# Mutating a nanobody against the transcriptional repressor SdpR

Target, SdpR from Planctomycetota: MQDRLDAERCSRMLKAVADPERLKIIQCLFEAPHNVGEVAEILKTEIANVSHHLGVLRNAGLVKDRRKGRHIVYSLNKSLFEESSDASVLNLGCCRLDFGQASPEG

Starting nanobody, numbered sequentially along the chain: DVQLVESGGGLVQPGGSLRLSCAYSGSIGSSYIIDWYRQAPGKERELVAGIASSRFTPADSTNYADSVKGRFTISRDSAKNTVYLQMNSLKPEDTAVYYCNADDFRGMYEYEYWGQGTQVTVSS

Co-folded model of the target and the binder:
């Protein structure tokens, strides 16, 4: 079987994005990497809720974390996500999810 | 490219004060983290203090290593593209090269920069 599709991996990633809160978190991370407190403040929700959802996204391979100073900074996995002036995209190989263009602050 | 230039180091007596500056040149984004690290001879580099700024949250977030809390204050002046480290009640243990480190966030991407360091020596 060609591994081009990798249906199990794609399914796990698609299941992880299929949640309103996780989609909002992904949109935040397109705007900038964040620690959990920043995301909670932006989304006006509890830190524990955001931490749970970041864990689901991390376990699916959609986000990465790293330590910066005393904080853990979360960012989108650059091997899967791409951002340009025209598009914000999750590329799973089998399919592409277009998150649209960045909202201008104006 | 962004460049970080530390200044304000020098020789000071115990109990004295210094203010370090980290000036960043070039275009840095509206969301970033700037940290001060220090490295004493024969020791590993350690975090001293950090400041995070984001256009998505109303206030800067600051943090400090336990060894400097109450003595050091990190602040920024965005008009001058500078982050400061005010160091009061200095001790010989604070002797180190102090480095400025920045993560500049541009959309989902991040870019890391280091300064060259400035020497702080606390000695009687």
């Amino acid at each position: 079987m060609q591994d081009r599709l990798d249906a199990e991996r794609c399914s796990r990633m698609l299941k992880a994005v299929a949640d309103p809160e996780r989609l909002k978190i992904i949109q935040c991370l397109f705007e900038a990497p964040h620690n959990v407190g920043e995301v909670a403040e932006i989304l006006k929700t509890e830190i524990a809720n955001v931490s749970h959802h970041l864990g689901v996204l991390r376990n699916a391979g959609l986000v990465k974390d790293r330590r910066k100073g005393r904080h853990i900074v979360y960012s989108l996995n650059k091997s899967l996500f791409e951002e340009s002036s025209d598009a914000s995209v999750l590329n799973l190989g089998c399919c592409r999810l277009d998150f649209g263009q960045a909202s201008p602050e104006g | 490219d962004v460049q970080l230039v530390e200044s304000g180091g020098g020789l000071v007596q115990p109990g004295g004060s210094l203010r370090l500056s980290c000036a960043y040149s070039g275009s840095i984004g509206s969301s970033y983290i700037i940290d001060w690290y220090r490295q004493a001879p024969g020791k590993e580099r350690e975090l001293v203090a950090g400041i995070a700024s984001s256009r998505f949250t109303p206030a800067d977030s600051t943090n400090y290593a336990d060894s400097v809390k109450g003595r050091f204050t990190i602040s920024r002046d965005s008009a001058k593209n500078t982050v400061y480290l005010q160091m009061n009640s200095l001790k010989p243990e604070d002797t180190a090269v102090y480095y400025c480190n920045a993560d500049d966030f541009r959309g989902m991407y991040e870019y890391e920069y280091w300064g060259q360091g400035t020497q702080v020596t606390v000695s009687s």

All structures and binding changes described here were predicted by computation, not observed in experiments.

## 1. D35→N/Y109→F

The double mutation D35→N/Y109→F was predicted to destabilize the complex severely, and no reliable binding mode emerged. In the parent sequence, D35 of CDR1 formed a salt bridge with target K68. Y109 of CDR3 lay against target K78 and E83 and hydrogen-bonded to the E83 backbone. Asparagine removed the charge at one site and phenylalanine the hydroxyl at the other, so either could have been responsible. The starting sequence remained the parent.

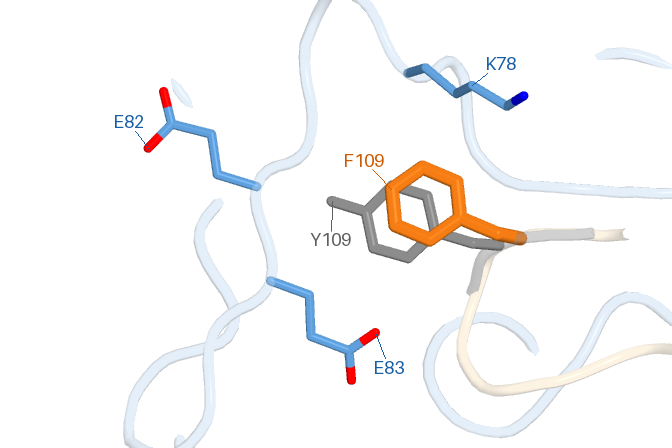
Y109→F near target K78, E82 and E83, with the old side chain in gray, the new one in orange and target residues in blue. The close-ups each come from a single predicted structure, whose polar contacts are dashed; the text goes by what most predictions agree on, which may be fewer bonds.

## 2. F56→L/Y109→F

Predicted affinity was far lower for F56→L/Y109→F, which could not be placed on the target with confidence and was dropped. F56 of CDR2 had rested on target E31, H34 and I42, and leucine offered a smaller, nonaromatic surface in its place. Sharing Y109→F with the first variant cast suspicion on the missing hydroxyl, although neither variant tested that mutation alone.

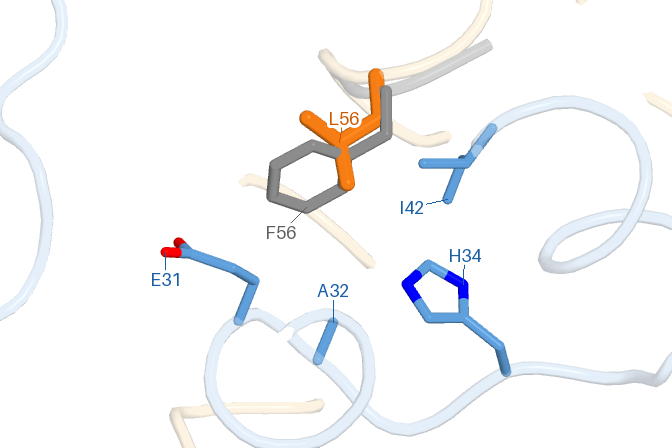
F56→L, superimposed on the parent pose, with target E31, A32, H34 and I42.

## 3. D35→W

On its own, D35→W was predicted to destabilize the complex greatly, leaving no trustworthy pose. Tryptophan could not replace the aspartate's salt bridge to target K68, and it brought a large ring system to a site that had held a short side chain. Lost charge pairing and crowding were both plausible causes. The parent sequence kept D35.

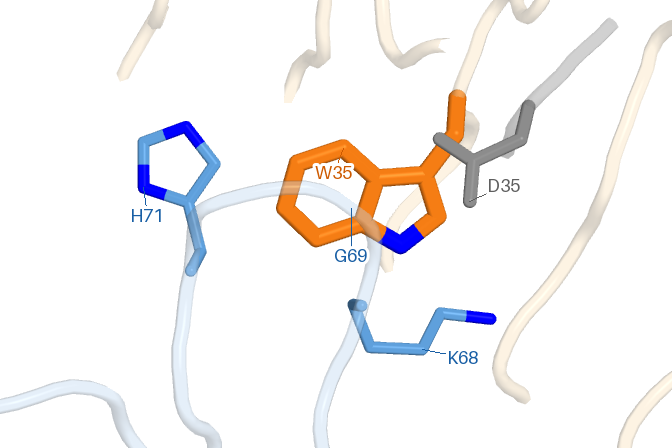
D35→W beside target K68, G69 and H71.

## 4. S31→K

S31→K left predicted affinity essentially unchanged. The CDR1 serine had only grazed target A32. The lysine reached much farther, lying against target A32 and H34, hydrogen-bonding to H34 and the P33 backbone, and forming a salt bridge with E38. These added contacts did not explain the flat result, though the cost of desolvating and ordering a flexible, charged side chain may have offset them. The mutation was not kept.

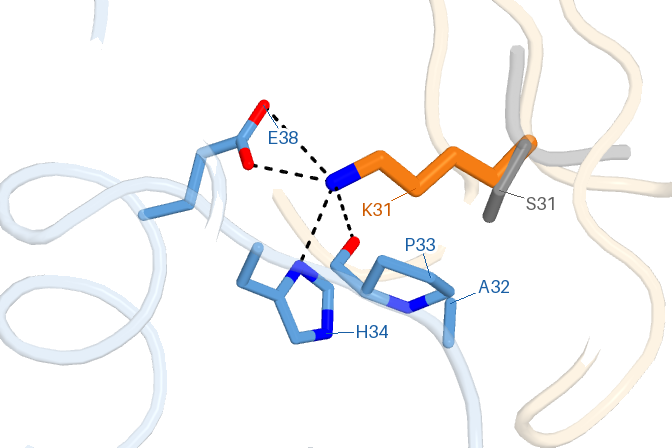
S31→K with target A32, P33, H34 and E38.

## 5. I33→E

With I33→E, predicted affinity was lower. I33 of CDR1 had packed against target K68, whereas the glutamate hardly reached it and made no salt bridge. Nanobody F105 gained contact with target A32, but packing was lost between F56 and target H34, N63 and target R70, and D103 and target K68. A lysine has a long hydrocarbon stem as well as a charged tip, and position 33 seemed better suited to covering the stem. Isoleucine stayed.

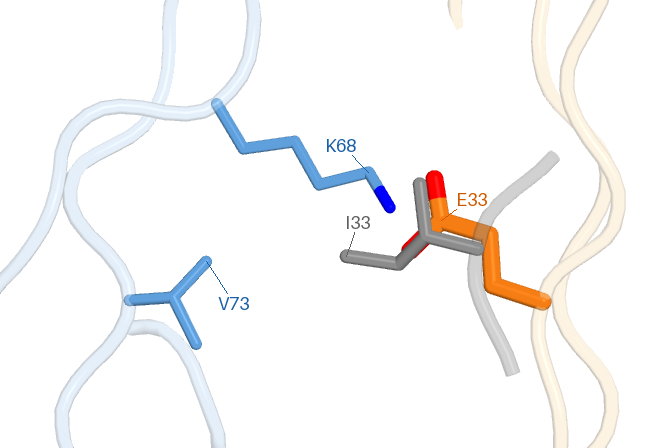
I33→E next to target K68 and V73.

## 6. I33→V

The conservative mutation I33→V was also predicted to destabilize the complex. Valine still touched target K68, but framework residue N63 no longer packed against target R70. Because valine is one carbon shorter than isoleucine, the result suggested that a close fit mattered here in addition to hydrophobicity. The parent sequence was unchanged.

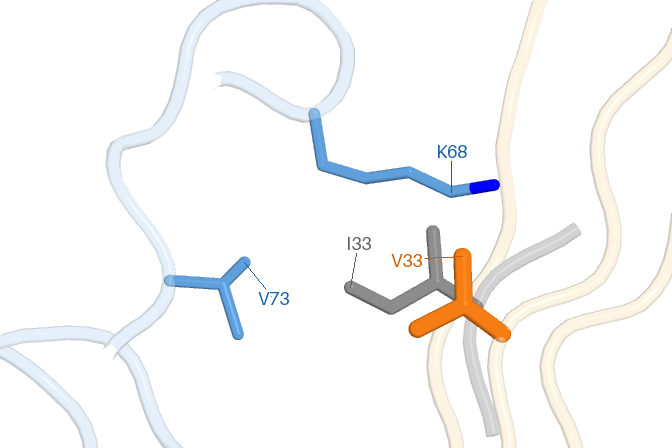
I33→V next to target K68 and V73.

## 7. I33→D

Predicted affinity fell sharply with I33→D, and the model found no convincing complex. Aspartate is short and charged, a poor substitute for the nonpolar surface that isoleucine had laid against target K68. It may also have placed too much negative charge near the nanobody's own D35 and D103, which already paired with that lysine. The variant was discarded.

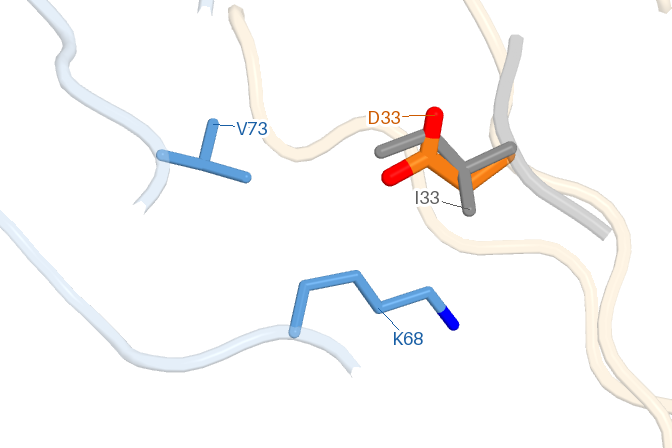
I33→D, overlaid on the parent pose, with target K68 and V73.

## 8. D35→Y/G107→I

D35→Y/G107→I was predicted to destabilize the complex strongly, with no dependable pose to inspect. Tyrosine removed the charge that had paired with target K68. In CDR3, G107 had skimmed target F30, E31, A32, P33 and E83, and a branched side chain there might have collided with the target or distorted the loop. The two effects could not be separated, and neither mutation was retained.

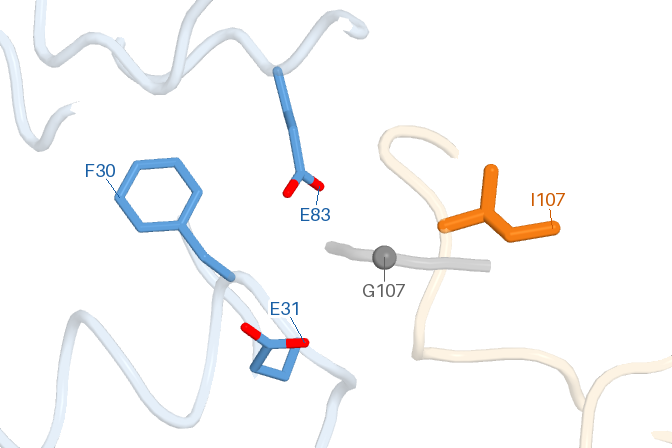
G107→I, superimposed on the parent pose, with target F30, E31 and E83.

## 9. D35→N/Y109→W

For D35→N/Y109→W, predicted affinity was again far lower and the binding mode uncertain. The variant gave up the charge facing target K68 and replaced the tyrosine at target K78 and E83 with a larger ring of different hydrogen-bonding geometry. Every replacement of D35 had fared badly, consistent with a need for its carboxylate, although only tryptophan had been tested alone. The parent sequence stood.

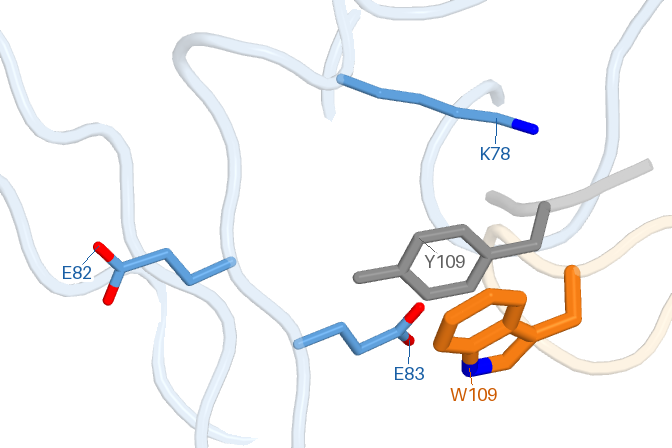
Y109→W near target K78, E82 and E83.

## 10. N101→R

N101→R, at the base of CDR3, was predicted to destabilize the complex so much that no credible pose remained. The asparagine had hydrogen-bonded to target K68, joining nanobody D35 and D103 around that lysine. Arginine introduced both length and positive charge into a site arranged to receive a cation, so repulsion and crowding were likely explanations. N101 was retained.

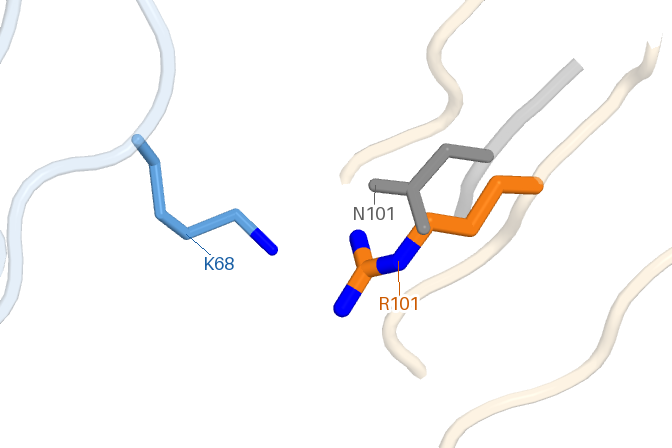
N101→R beside target K68.

## 11. E110→W

Predicted affinity was much lower with E110→W, which yielded no well-defined complex. E110 of CDR3 had lain against target P33 and formed a salt bridge with target R66. Tryptophan removed the charge and added considerable bulk, which may have been hard to accommodate between the loop and the target. This variant alone could not show which change mattered, and it was set aside.

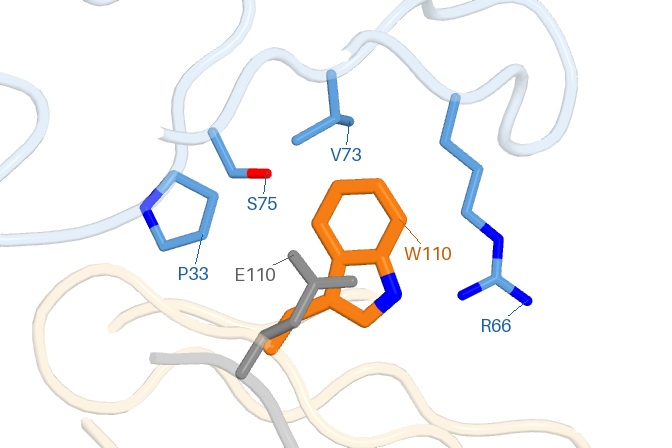
E110→W with target P33, R66, V73 and S75.

## 12. F56→L/E110→T

F56→L/E110→T was predicted to stabilize the complex and became the new parent sequence. L56 kept contact with target E31 and I42 but not H34. T110 only brushed target P33 and R66, without the former salt bridge. The contacts thus offered no clear reason for the gain, and neither mutation could be credited individually.

The result did show that the E110 salt bridge was dispensable in this setting, pointing to bulk as the likelier problem with tryptophan. It also showed that L56 could be accommodated, adding to the suspicion of Y109→F in variant 2.

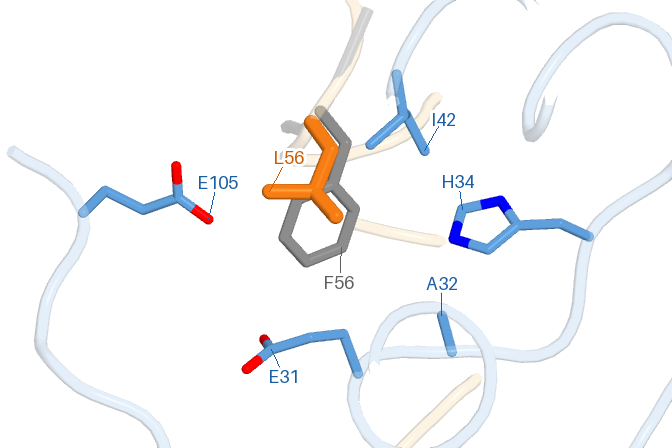
F56→L with target E31, A32, H34, I42 and E105.

## 13. F105→I/G107→Y

Against the new parent sequence, F105→I/G107→Y had far lower predicted affinity and no reliable pose. Nanobody F105 had covered target A32 and P33, and isoleucine removed its flat aromatic face. Tyrosine meanwhile put a large ring where G107 had passed close to the target. Both variants that enlarged G107 had now fared very poorly, but each carried another mutation, so a need for glycine remained unproven. Neither change was carried forward.

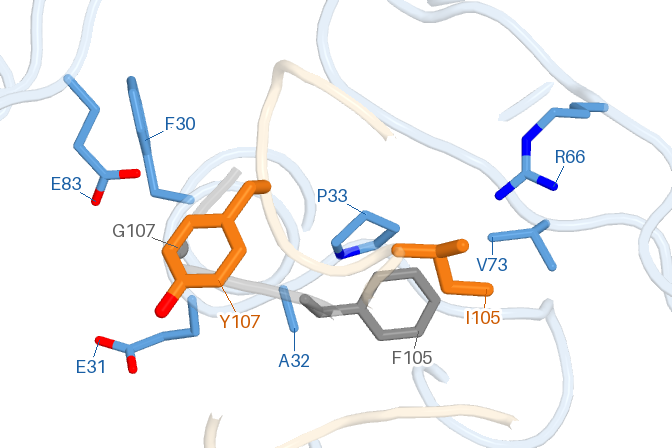
F105→I/G107→Y, overlaid on the parent pose, with target F30, E31, A32, P33, R66, V73 and E83.

## 14. F105→Y

The single mutation F105→Y gave higher predicted affinity and joined the parent sequence. The ring still lay on target P33, though no longer on A32, and no hydrogen bond appeared for the new hydroxyl. Elsewhere, nanobody N101 gained a backbone hydrogen bond to target K68 and E112 formed a salt bridge with target R66, while D103 lost its salt bridge to K68. The benefit may therefore have come from a small resettling of CDR3 that preserved aromatic packing on the proline.

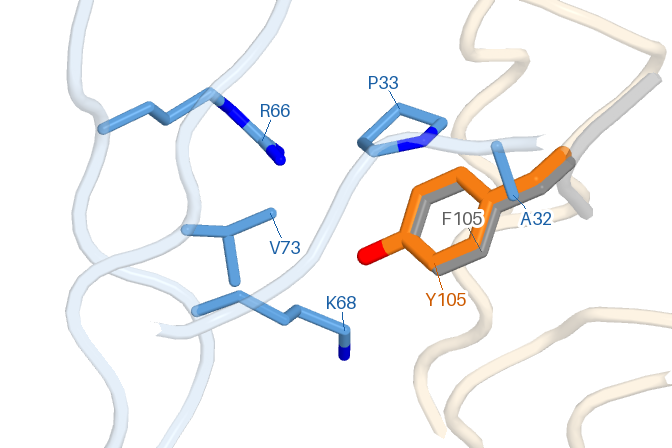
F105→Y with target A32, P33, R66, K68 and V73.

## 15. Y105→K

Y105→K was predicted to destabilize the complex drastically, and the nanobody could no longer be positioned with confidence. Lysine lacked the flat face with which both phenylalanine and tyrosine had covered target P33. It also brought positive charge into the neighborhood of target K68. Both changes plausibly contributed, and the parent sequence kept Y105.

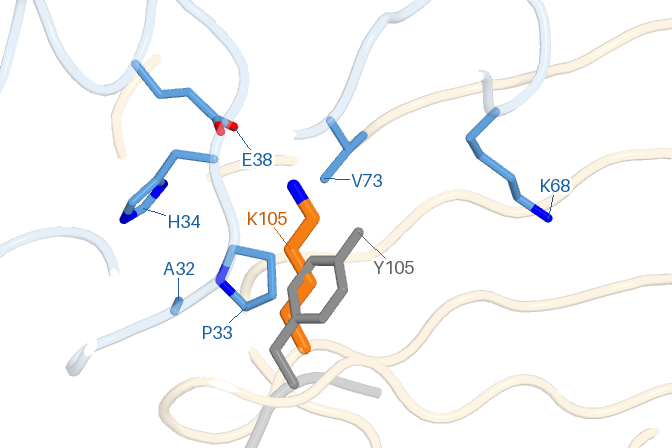
Y105→K with target A32, P33, H34, E38, K68 and V73.

## 16. Y109→A

Predicted affinity was lower for Y109→A. Alanine made only glancing contact with target P33 and K78, losing the tyrosine's packing and its hydrogen bond to the target E83 backbone. Neighboring M108 lost its backbone hydrogen bonds to target F30 and E83, and N101 lost the one to target K68. New packing of nanobody I33, T57 and P58 on target H71, E38 and E41, respectively, evidently did not compensate. Y109 appeared to brace CDR3 as well as touch the target, and it was retained.

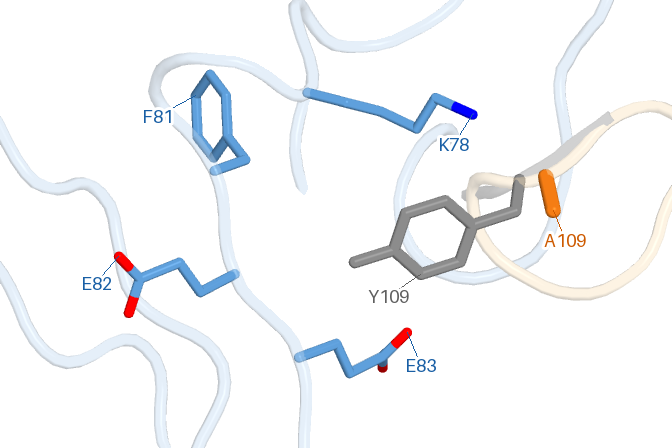
Y109→A near target K78, F81, E82 and E83.

## 17. I33→T

I33→T was predicted to destabilize the complex and was not adopted. Threonine exchanged packing on target K68 for a hydrogen bond to it. Nanobody D66 and D103 regained salt bridges to target R70 and K68, respectively, and N63 shifted from R70 to target H71. However, L47 also lost its packing on R70, and N101 its backbone hydrogen bond to K68. As with the other replacements of I33, the full nonpolar side chain seemed worth more than anything gained in its absence.

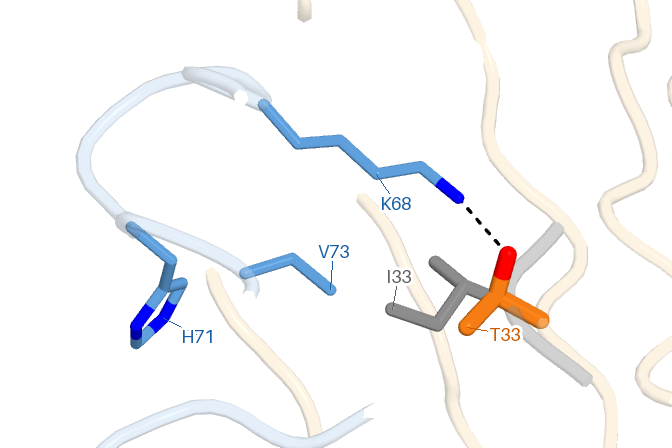
I33→T with target K68, H71 and V73.

## 18. T57→L

With T57→L, predicted affinity was higher, and the mutation was kept. In the parent sequence, this CDR2 threonine had packed only against target E41. Leucine extended across E38, E41 and I42 of the same target helix, and nanobody S54 gained a hydrogen bond to target H34. Although the helix looked acidic, the glutamate stems and the isoleucine offered nonpolar surface, which the longer side chain probably covered more fully.

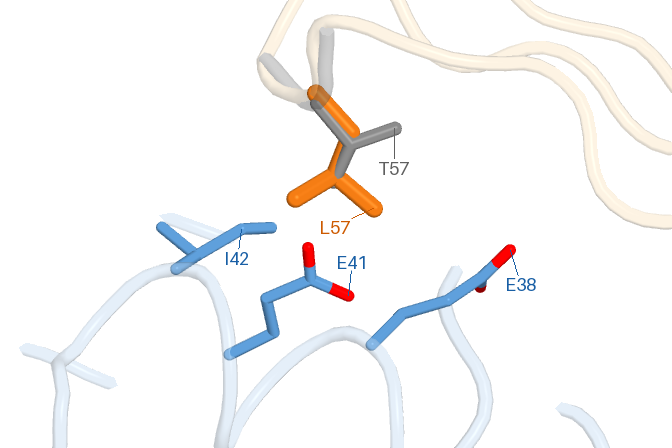
T57→L against target E38, E41 and I42.

## The resulting design

The best design carried F56→L/T57→L/F105→Y/E110→T. Its predicted affinity was far higher than that of the starting nanobody, and its interface was modelled with confidence.

Final sequence: DVQLVESGGGLVQPGGSLRLSCAYSGSIGSSYIIDWYRQAPGKERELVAGIASSRLLPADSTNYADSVKGRFTISRDSAKNTVYLQMNSLKPEDTAVYYCNADDYRGMYTYEYWGQGTQVTVSS

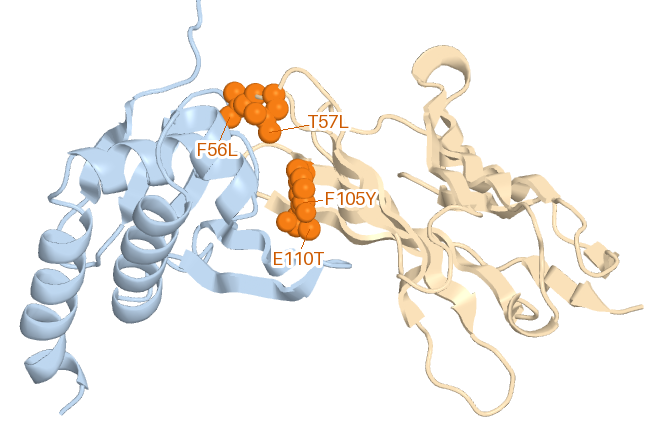
The whole final complex, with the target in pale blue, the nanobody in pale orange and side chains that differ from the start as orange spheres.

## What the predictions favored against SdpR

Around target K68, the predictions favored a combination of nonpolar, acidic and neutral polar side chains: nanobody I33 for packing, D35 for a salt bridge and N101 for hydrogen bonding. Nanobody D103 and E112 paired with target R66. Framework residues Y37, L47, N63, Y64 and D66 held the target's G69–R70 loop, though they were never mutated.

Elsewhere, the predictions favored well-fitted packing. An aromatic ring at nanobody position 105, preferably tyrosine, covered target P33. Y109 lay against target K78 and E83 and appeared to support M108, which was untested but nestled among target F30, L76, K78 and F81–E83. In CDR2, leucine at 57 suited the target's E38–I42 helix, beside L56 and the salt bridge from R55 to target E31. Small T110 was favored together with L56, the two having been tested as a pair.

The predictions argued against smaller or polar residues at nanobody position 33, replacing D35 or Y109, arginine at 101, lysine at 105 and tryptophan at 110. Less certainly, they also argued against bulk at 107. Extra polar contacts alone, as with S31→K and I33→T, brought no predicted gain.